# Mutating a minibinder against a Curtobacterium CdiI protein

The starting design is a 70-residue minibinder that lays two helices against its target, a CdiI immunity protein domain-containing protein from Curtobacterium.

Target: MPDDVSPVDLVDLESLTKQYPHSWTLMGAYCTVDWRDEYETAERLYDDAFGRMNRGELEEIDAELGGIAAEYPTDDAIERLLDTIGTGLDPSLDTGRTPVQWLGDLRRHVRGLIDARDA

Starting design: PTFIERGVEVFIKAMEKYIAKADPKDPETRKGLRIMKRRAEILLSNNPDLPEELKEGLRKGIAEIERLLS

The two are predicted to dock like this:
Amino acid sequence: MPDDVSPVDLVDLESLTKQYPHSWTLMGAYCTVDWRDEYETAERLYDDAFGRMNRGELEEIDAELGGIAAEYPTDDAIERLLDTIGTGLDPSLDTGRTPVQWLGDLRRHVRGLIDARDA
Amino acid sequence: PTFIERGVEVFIKAMEKYIAKADPKDPETRKGLRIMKRRAEILLSNNPDLPEELKEGLRKGIAEIERLLS
């Protein structure tokens, strides 16, 4: 399946879930095919998911999101990543942001939570 | 529970609801069922230390999806 062309072409779901387990849990497990039946908005989903994370877990997902941003620096790359994950979340539809903007916003949200937990 | 364990709980509930309303003759529903089964399998494979209750919830969902797709 994988070709040696780009990072996105090398992505497969099983490898992704080992490399980015917290990010995949958010996007693959929380954002299932019908996630909108459980959460009215993406923000409500984030509130549930992140509200249960301790500081260490928040630091792990922040590092993962940083790695994702570095490896998938364009809208097209992020869209292909999200398609590979099979996520139900659509950054444009659900947040009004481009994939790059959405990823940056998500990371800033996590960093804000880390700061809040530092006391 | 850890974030991953909480995510598995959320996923199991979503899977159960999807299964309960699934029309297994609908091609889009069959695609969604296959996606959910694959996710459940990956969660089991990657998380051998999950509490047995969560593993059983994943296994039960997998078995029910297999029945619907059979």

On the binder's first helix, F3 nestles among target H22, T25, L26, Y30, A49 and M53, while K17 and K21 pair with acidic side chains. The second helix covers target L13, T17 and W24. Every structure and every change in binding here comes from computation, not measurement. Each round is compared with the best design so far, called the reference.

## Round 1: G7I

Q: Binder G7 grazes target T25, A29 and Y30. What does isoleucine do there?

A: It is predicted to diminish binding and is dropped. The complex cannot be modelled reliably, perhaps because a branched side chain crowds this close approach.

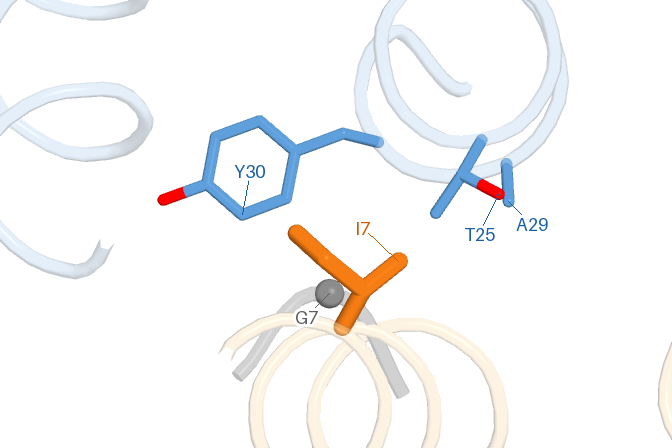
G7I beside target T25, A29 and Y30, with the old side chain gray, the new one orange and target residues blue. Throughout, dashed lines are the polar contacts of just the one model drawn; the discussion ignores those that don't recur across predictions.

## Round 2: A14E

Q: Binder A14 rests against target T32. How does glutamate fare?

A: Predicted binding holds level, and the reference stays. E14 still meets T32, and lying near the like charges of target D34 and E38 carries no evident net cost.

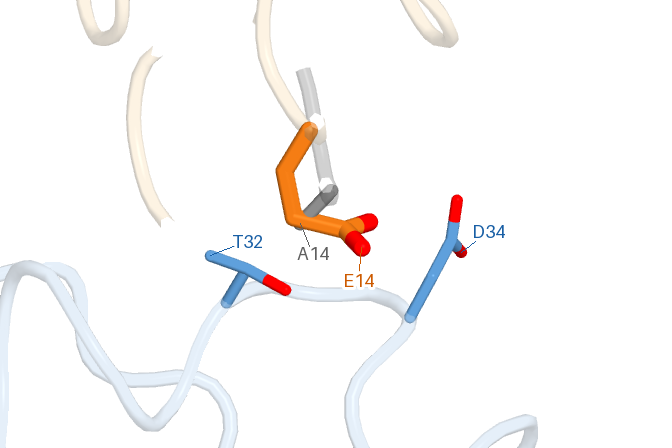
A14E with target T32 and D34.

## Round 3: R39Y

Q: Binder R39 lies against target W24 and G28, hydrogen-bonding to the backbone of G28 and G86. What about tyrosine?

A: The mutation is predicted to boost binding greatly and joins the reference. Y39 keeps the packing and bonds to the backbone of target I85 and G86. This partly nonpolar site may suit a side chain without positive charge.

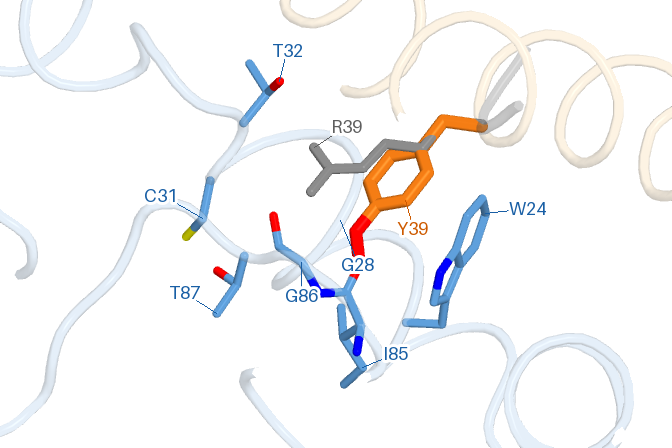
R39Y among target W24, G28, I85 and G86.

## Round 4: P1E and L43I

Q: Binder P1 touches target R52 and bonds to it through the backbone; L43 contacts target W24. What follows from glutamate and isoleucine?

A: The pair is predicted to diminish binding and is discarded. E1 lets go of the target, while I43 still meets W24. The lost contact or isoleucine's different branching could be responsible.

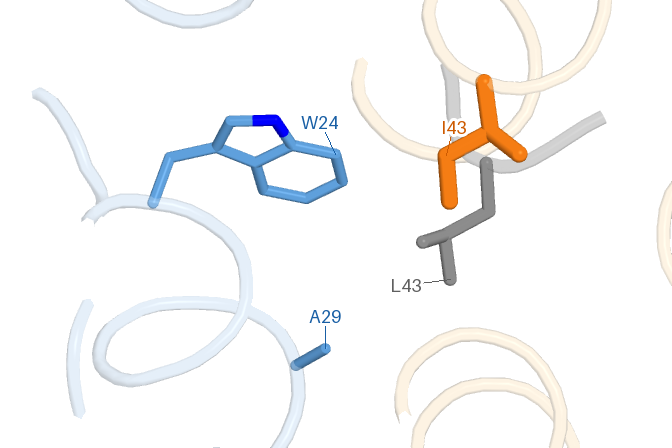
L43I with target W24 and A29.

## Round 5: P1S

Q: What if binder P1, still against target R52, becomes serine?

A: Little changes in predicted binding, so proline remains. S1 hydrogen-bonds to target E57 instead, apparently an even trade.

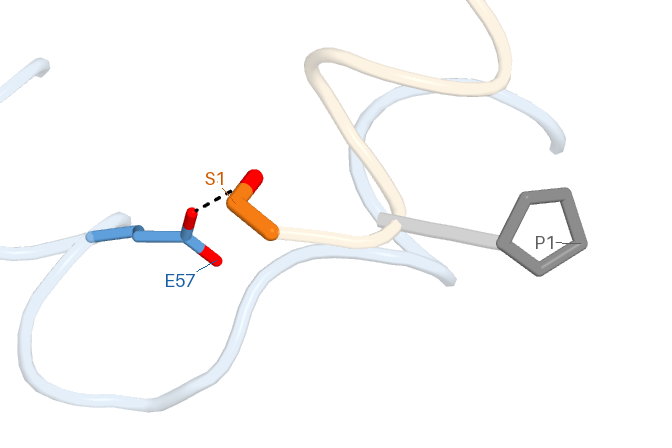
P1S near target E57, with the old binder overlaid on the new pose.

## Round 6: F11P and K13R

Q: Binder F11 leans on target A29, and K13 forms a salt bridge with target E38. How do proline and arginine compare?

A: They are predicted to diminish binding sharply, and neither is kept. P11 still touches A29, but R13 loses the bridge. Proline lacks the backbone hydrogen a helix needs, making it the likelier, though unproven, cause.

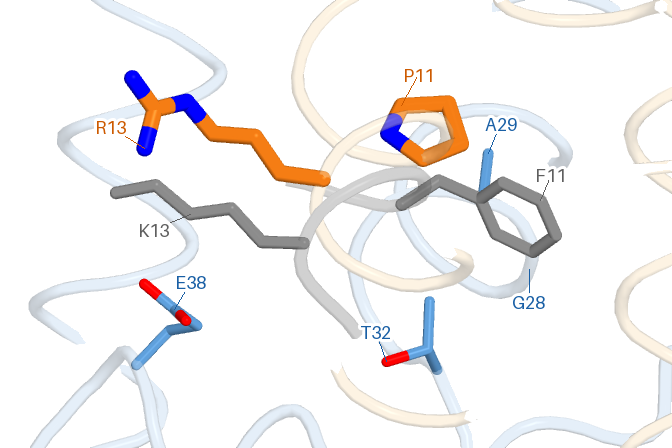
F11P and K13R with target G28, A29, T32 and E38.

## Round 7: G7F

Q: The backbone of binder G7 now hydrogen-bonds to target Y30. What does phenylalanine bring?

A: It is predicted to diminish binding severely, so glycine stays. F7 reaches target T25, Y30, A49 and M53, but the binder shifts and its F3 leaves target L26. The ring probably fits only by displacing the helix.

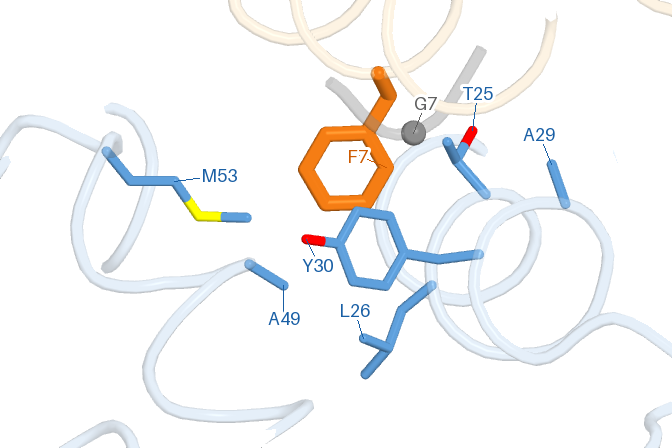
G7F among target T25, Y30, A49 and M53.

## Round 8: I35R and Y39D

Q: Binder I35 has no lasting target contact; Y39 meets target W24, G28, I85 and G86. What happens with arginine and aspartate?

A: Together they are predicted to boost binding, and both enter the reference. R35 reaches target G86, D39 retains only W24, and binder R38 settles against target L13. These opposite charges, a helical turn apart, may steady each other, but neither mutation can be credited alone.

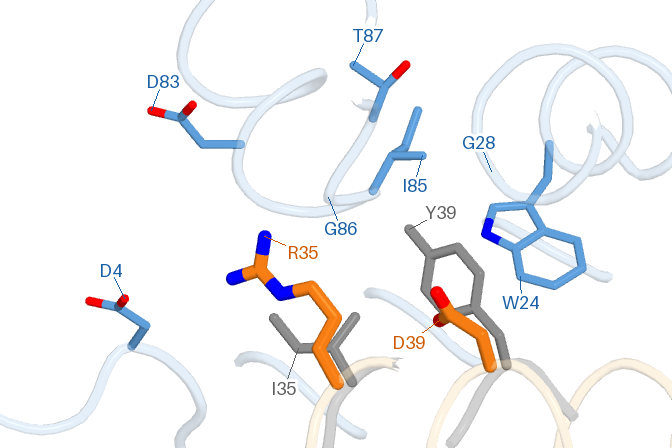
Y39D and I35R near target W24, G28, D83 and G86.

## Round 9: R6I

Q: Binder R6 touches target Y30 and the like-charged R52, and forms a salt bridge with target D48. How does isoleucine do?

A: The swap is predicted to diminish binding substantially and is rejected. I6 keeps only R52, and binder F3 and G7 lose their backbone bonds to Y30. Arginine's reach and polar tip seem to outweigh the repulsion.

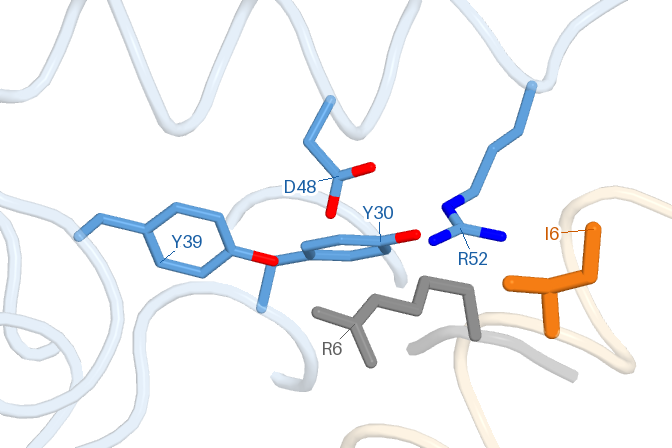
R6I with target Y30, Y39, D48 and R52.

## Round 10: I12V and L43F

Q: Binder I12 stays clear of the target, while L43 contacts target W24 and A29. What comes of valine and phenylalanine?

A: This combination is predicted to boost binding and becomes the reference. V12 remains off the interface, and F43 adds target T25. The ring plausibly fills this patch better, although V12 may contribute.

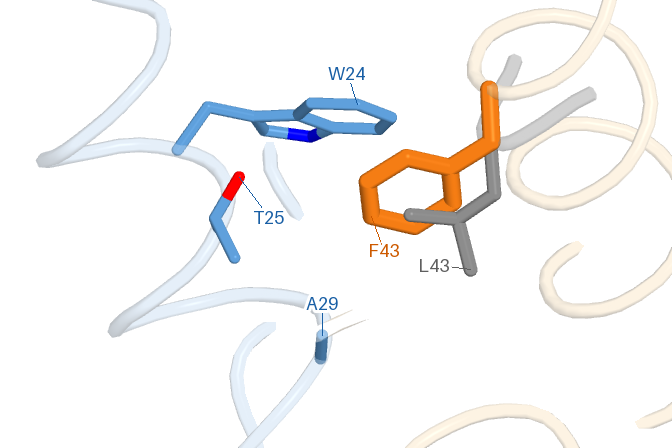
L43F with target W24, T25 and A29.

## Round 11: K17S and R35A

Q: Binder K17 pairs with target E38; R35 touches target G86 and bonds to the backbone of target D83. What do serine and alanine change?

A: Binding is predicted to stay about the same, and the reference stands. Both shorter residues lose contact, suggesting these interactions are dispensable.

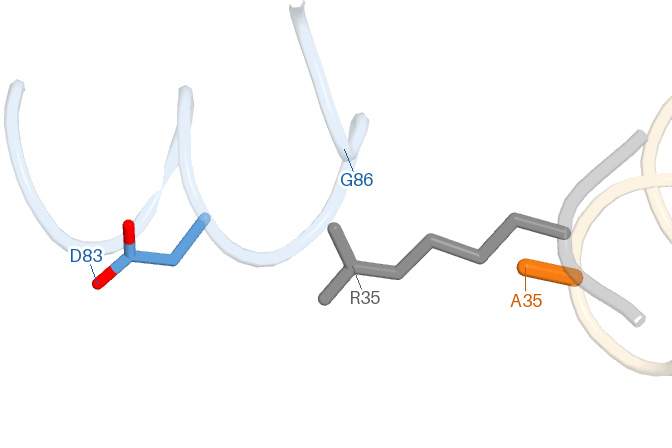
R35A near target D83 and G86.

## Round 12: K21R and R35Q

Q: Binder K21 pairs with target D34 and D37, and R35 meets target D83 and G86. What about arginine and glutamine?

A: Neither is adopted, as predicted binding hardly moves. R21 preserves the salt bridges, while Q35 touches G86 and bonds to its backbone, probably a like-for-like exchange.

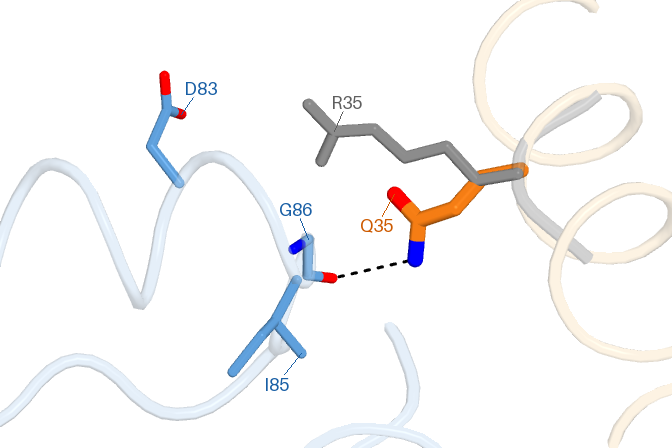
R35Q with target D83, I85 and G86.

## Round 13: F11L and E28R

Q: Binder F11 sits against target A29, and E28 has no regular target partner. How do leucine and arginine perform?

A: They leave predicted binding essentially unchanged and are set aside. L11 only brushes A29, and R28 finds no partner, so the ring appears optional.

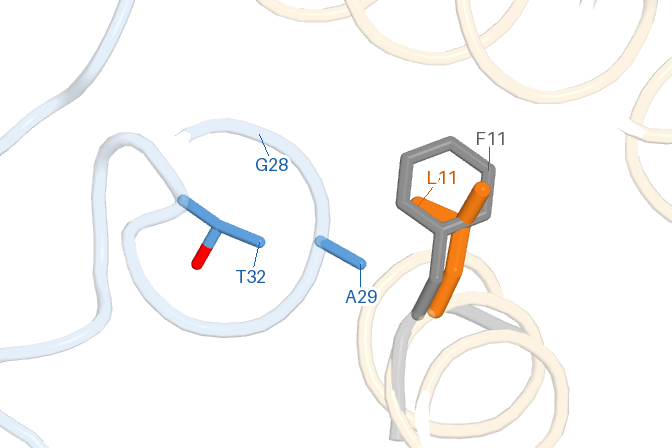
F11L with target G28, A29 and T32.

## Round 14: E9I and G32I

Q: Neither binder E9 nor G32 holds on to the target. What does isoleucine at both do?

A: The two mutations are predicted to boost binding and are carried forward. Neither isoleucine engages the target, though binder F3 and G7 gain backbone bonds to target Y30. Direct contacts offer no explanation; replacing a flexible glycine might firm up the second helix.

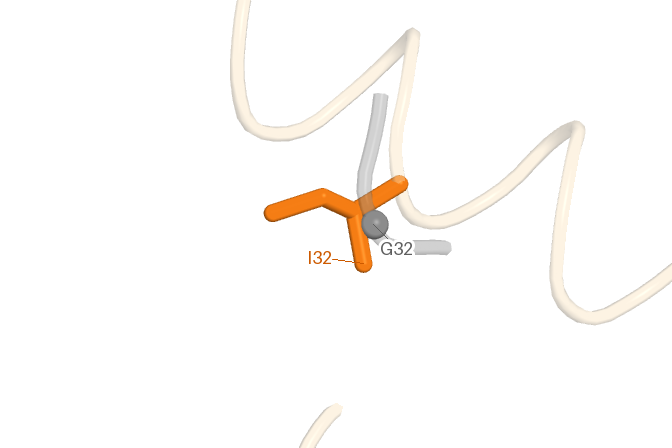
G32I, with no target residue close enough to draw.

## Round 15: R6W and G7Y

Q: Binder R6 lies against target R52, and G7's backbone bonds to target Y30. What follows from tryptophan and tyrosine?

A: They are predicted to diminish binding drastically and are dropped. No dependable binding arrangement emerges. Crowding at position 7 would fit the earlier rounds, but losing R6 could also matter.

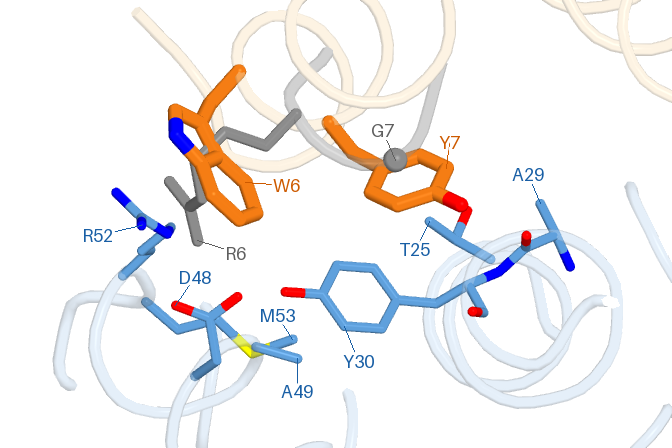
G7Y and R6W near target T25, Y30, D48 and R52.

## Round 16: T2G and K21N

Q: Binder T2 skims target E57, and K21 pairs with target D34. How do glycine and asparagine fare?

A: The prediction shows no real change, so the reference remains. G2 still skims E57. N21 loses the salt bridge, but binder K17 picks up D34, possibly compensating.

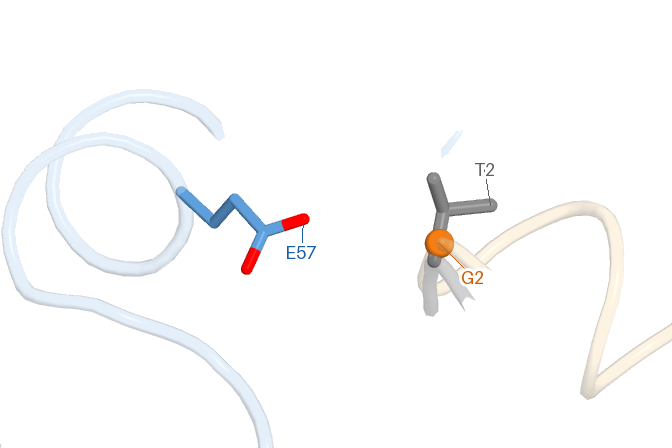
T2G near target E57.

## Round 17: F11L and A14R

Q: Binder F11 contacts target A29, and A14 contacts target T32. What do leucine and arginine offer?

A: Predicted binding is much as before, and neither is kept. L11 makes only light contact. R14 hydrogen-bonds to target T32 and the Y30 backbone and touches target W35. Binder F3 and G7 lose their bonds to Y30, perhaps cancelling the gain.

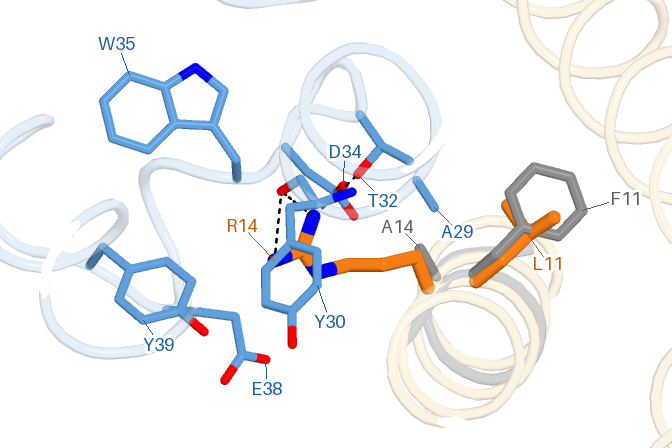
A14R and F11L with target A29, Y30, T32 and W35.

## Round 18: I4K and R35N

Q: Binder I4 rests on target H22, and R35 on target G86. What happens with lysine and asparagine?

A: These mutations are predicted to diminish binding and are discarded. K4 merely grazes target T25, and N35 loses contact. Since position 35 has tolerated alanine and glutamine, losing I4's nonpolar packing is the likelier cause.

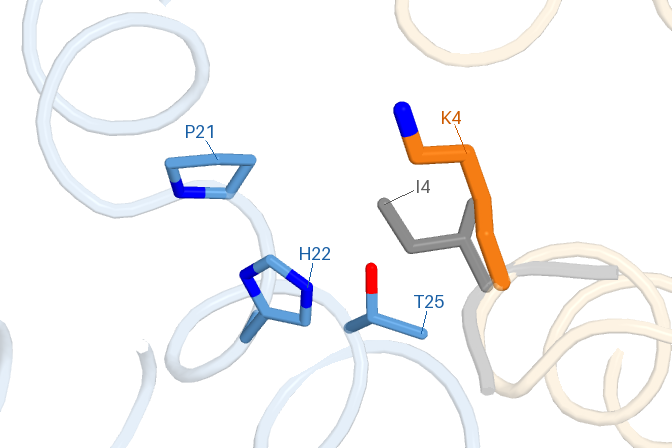
I4K with target P21, H22 and T25.

## Round 19: A14V and D39E

Q: Binder A14 touches target T32, and D39 touches target W24. How do valine and glutamate compare?

A: The pair is predicted to diminish binding markedly, leaving the reference intact. Both contacts persist, but binder G7 loses target Y30 and binder R38 leaves target L13. Valine's branching may strain the helix, or glutamate may place its charge poorly; the two cannot be separated.

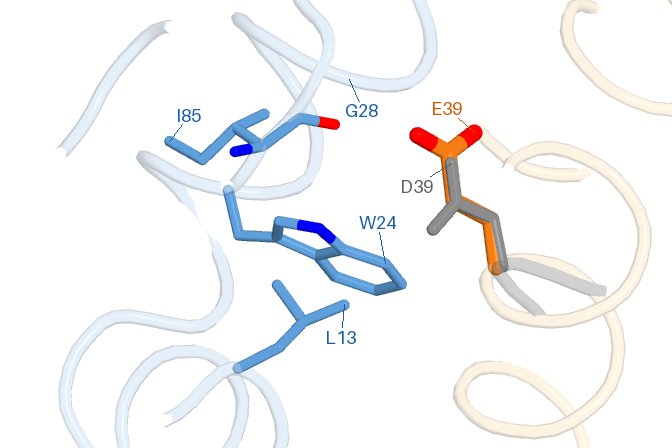
D39E with target L13, W24, G28 and I85.

## The final design

The best design comes from round 14 and carries E9I, I12V, G32I, I35R, R39D and L43F. Its interface is modelled with confidence, and it is predicted to bind far better than the start.

Final design: PTFIERGVIVFVKAMEKYIAKADPKDPETRKILRRMKRDAEIFLSNNPDLPEELKEGLRKGIAEIERLLS

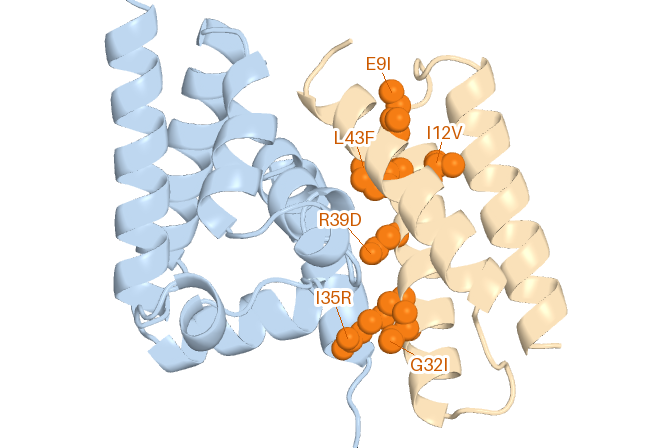
The final complex, target pale blue and binder pale orange, with side chains that differ from the start as orange spheres.

## What this target wants

On the binder's first helix, the predictions favor aromatic F3, never varied here, in the pocket around target L26, Y30 and M53. They also favor nonpolar I4 against target H22, long polar R6 beside target R52, and glycine at position 7, close to target Y30.

On the second helix, they favor nonpolar I42 and aromatic F43 around target W24. At binder position 39, tyrosine outperforms arginine, and aspartate does well when introduced with R35. Isoleucines at binder positions 9 and 32 help as a pair without touching the target, whereas the contacts of K17, K21 and R35 appear negotiable.

Above all, the predictions argue against bulk at binder position 7 and isoleucine at position 6. Proline at 11, lysine at 4 and the A14V and D39E combination also look unfavorable, though these are seen only in paired mutations.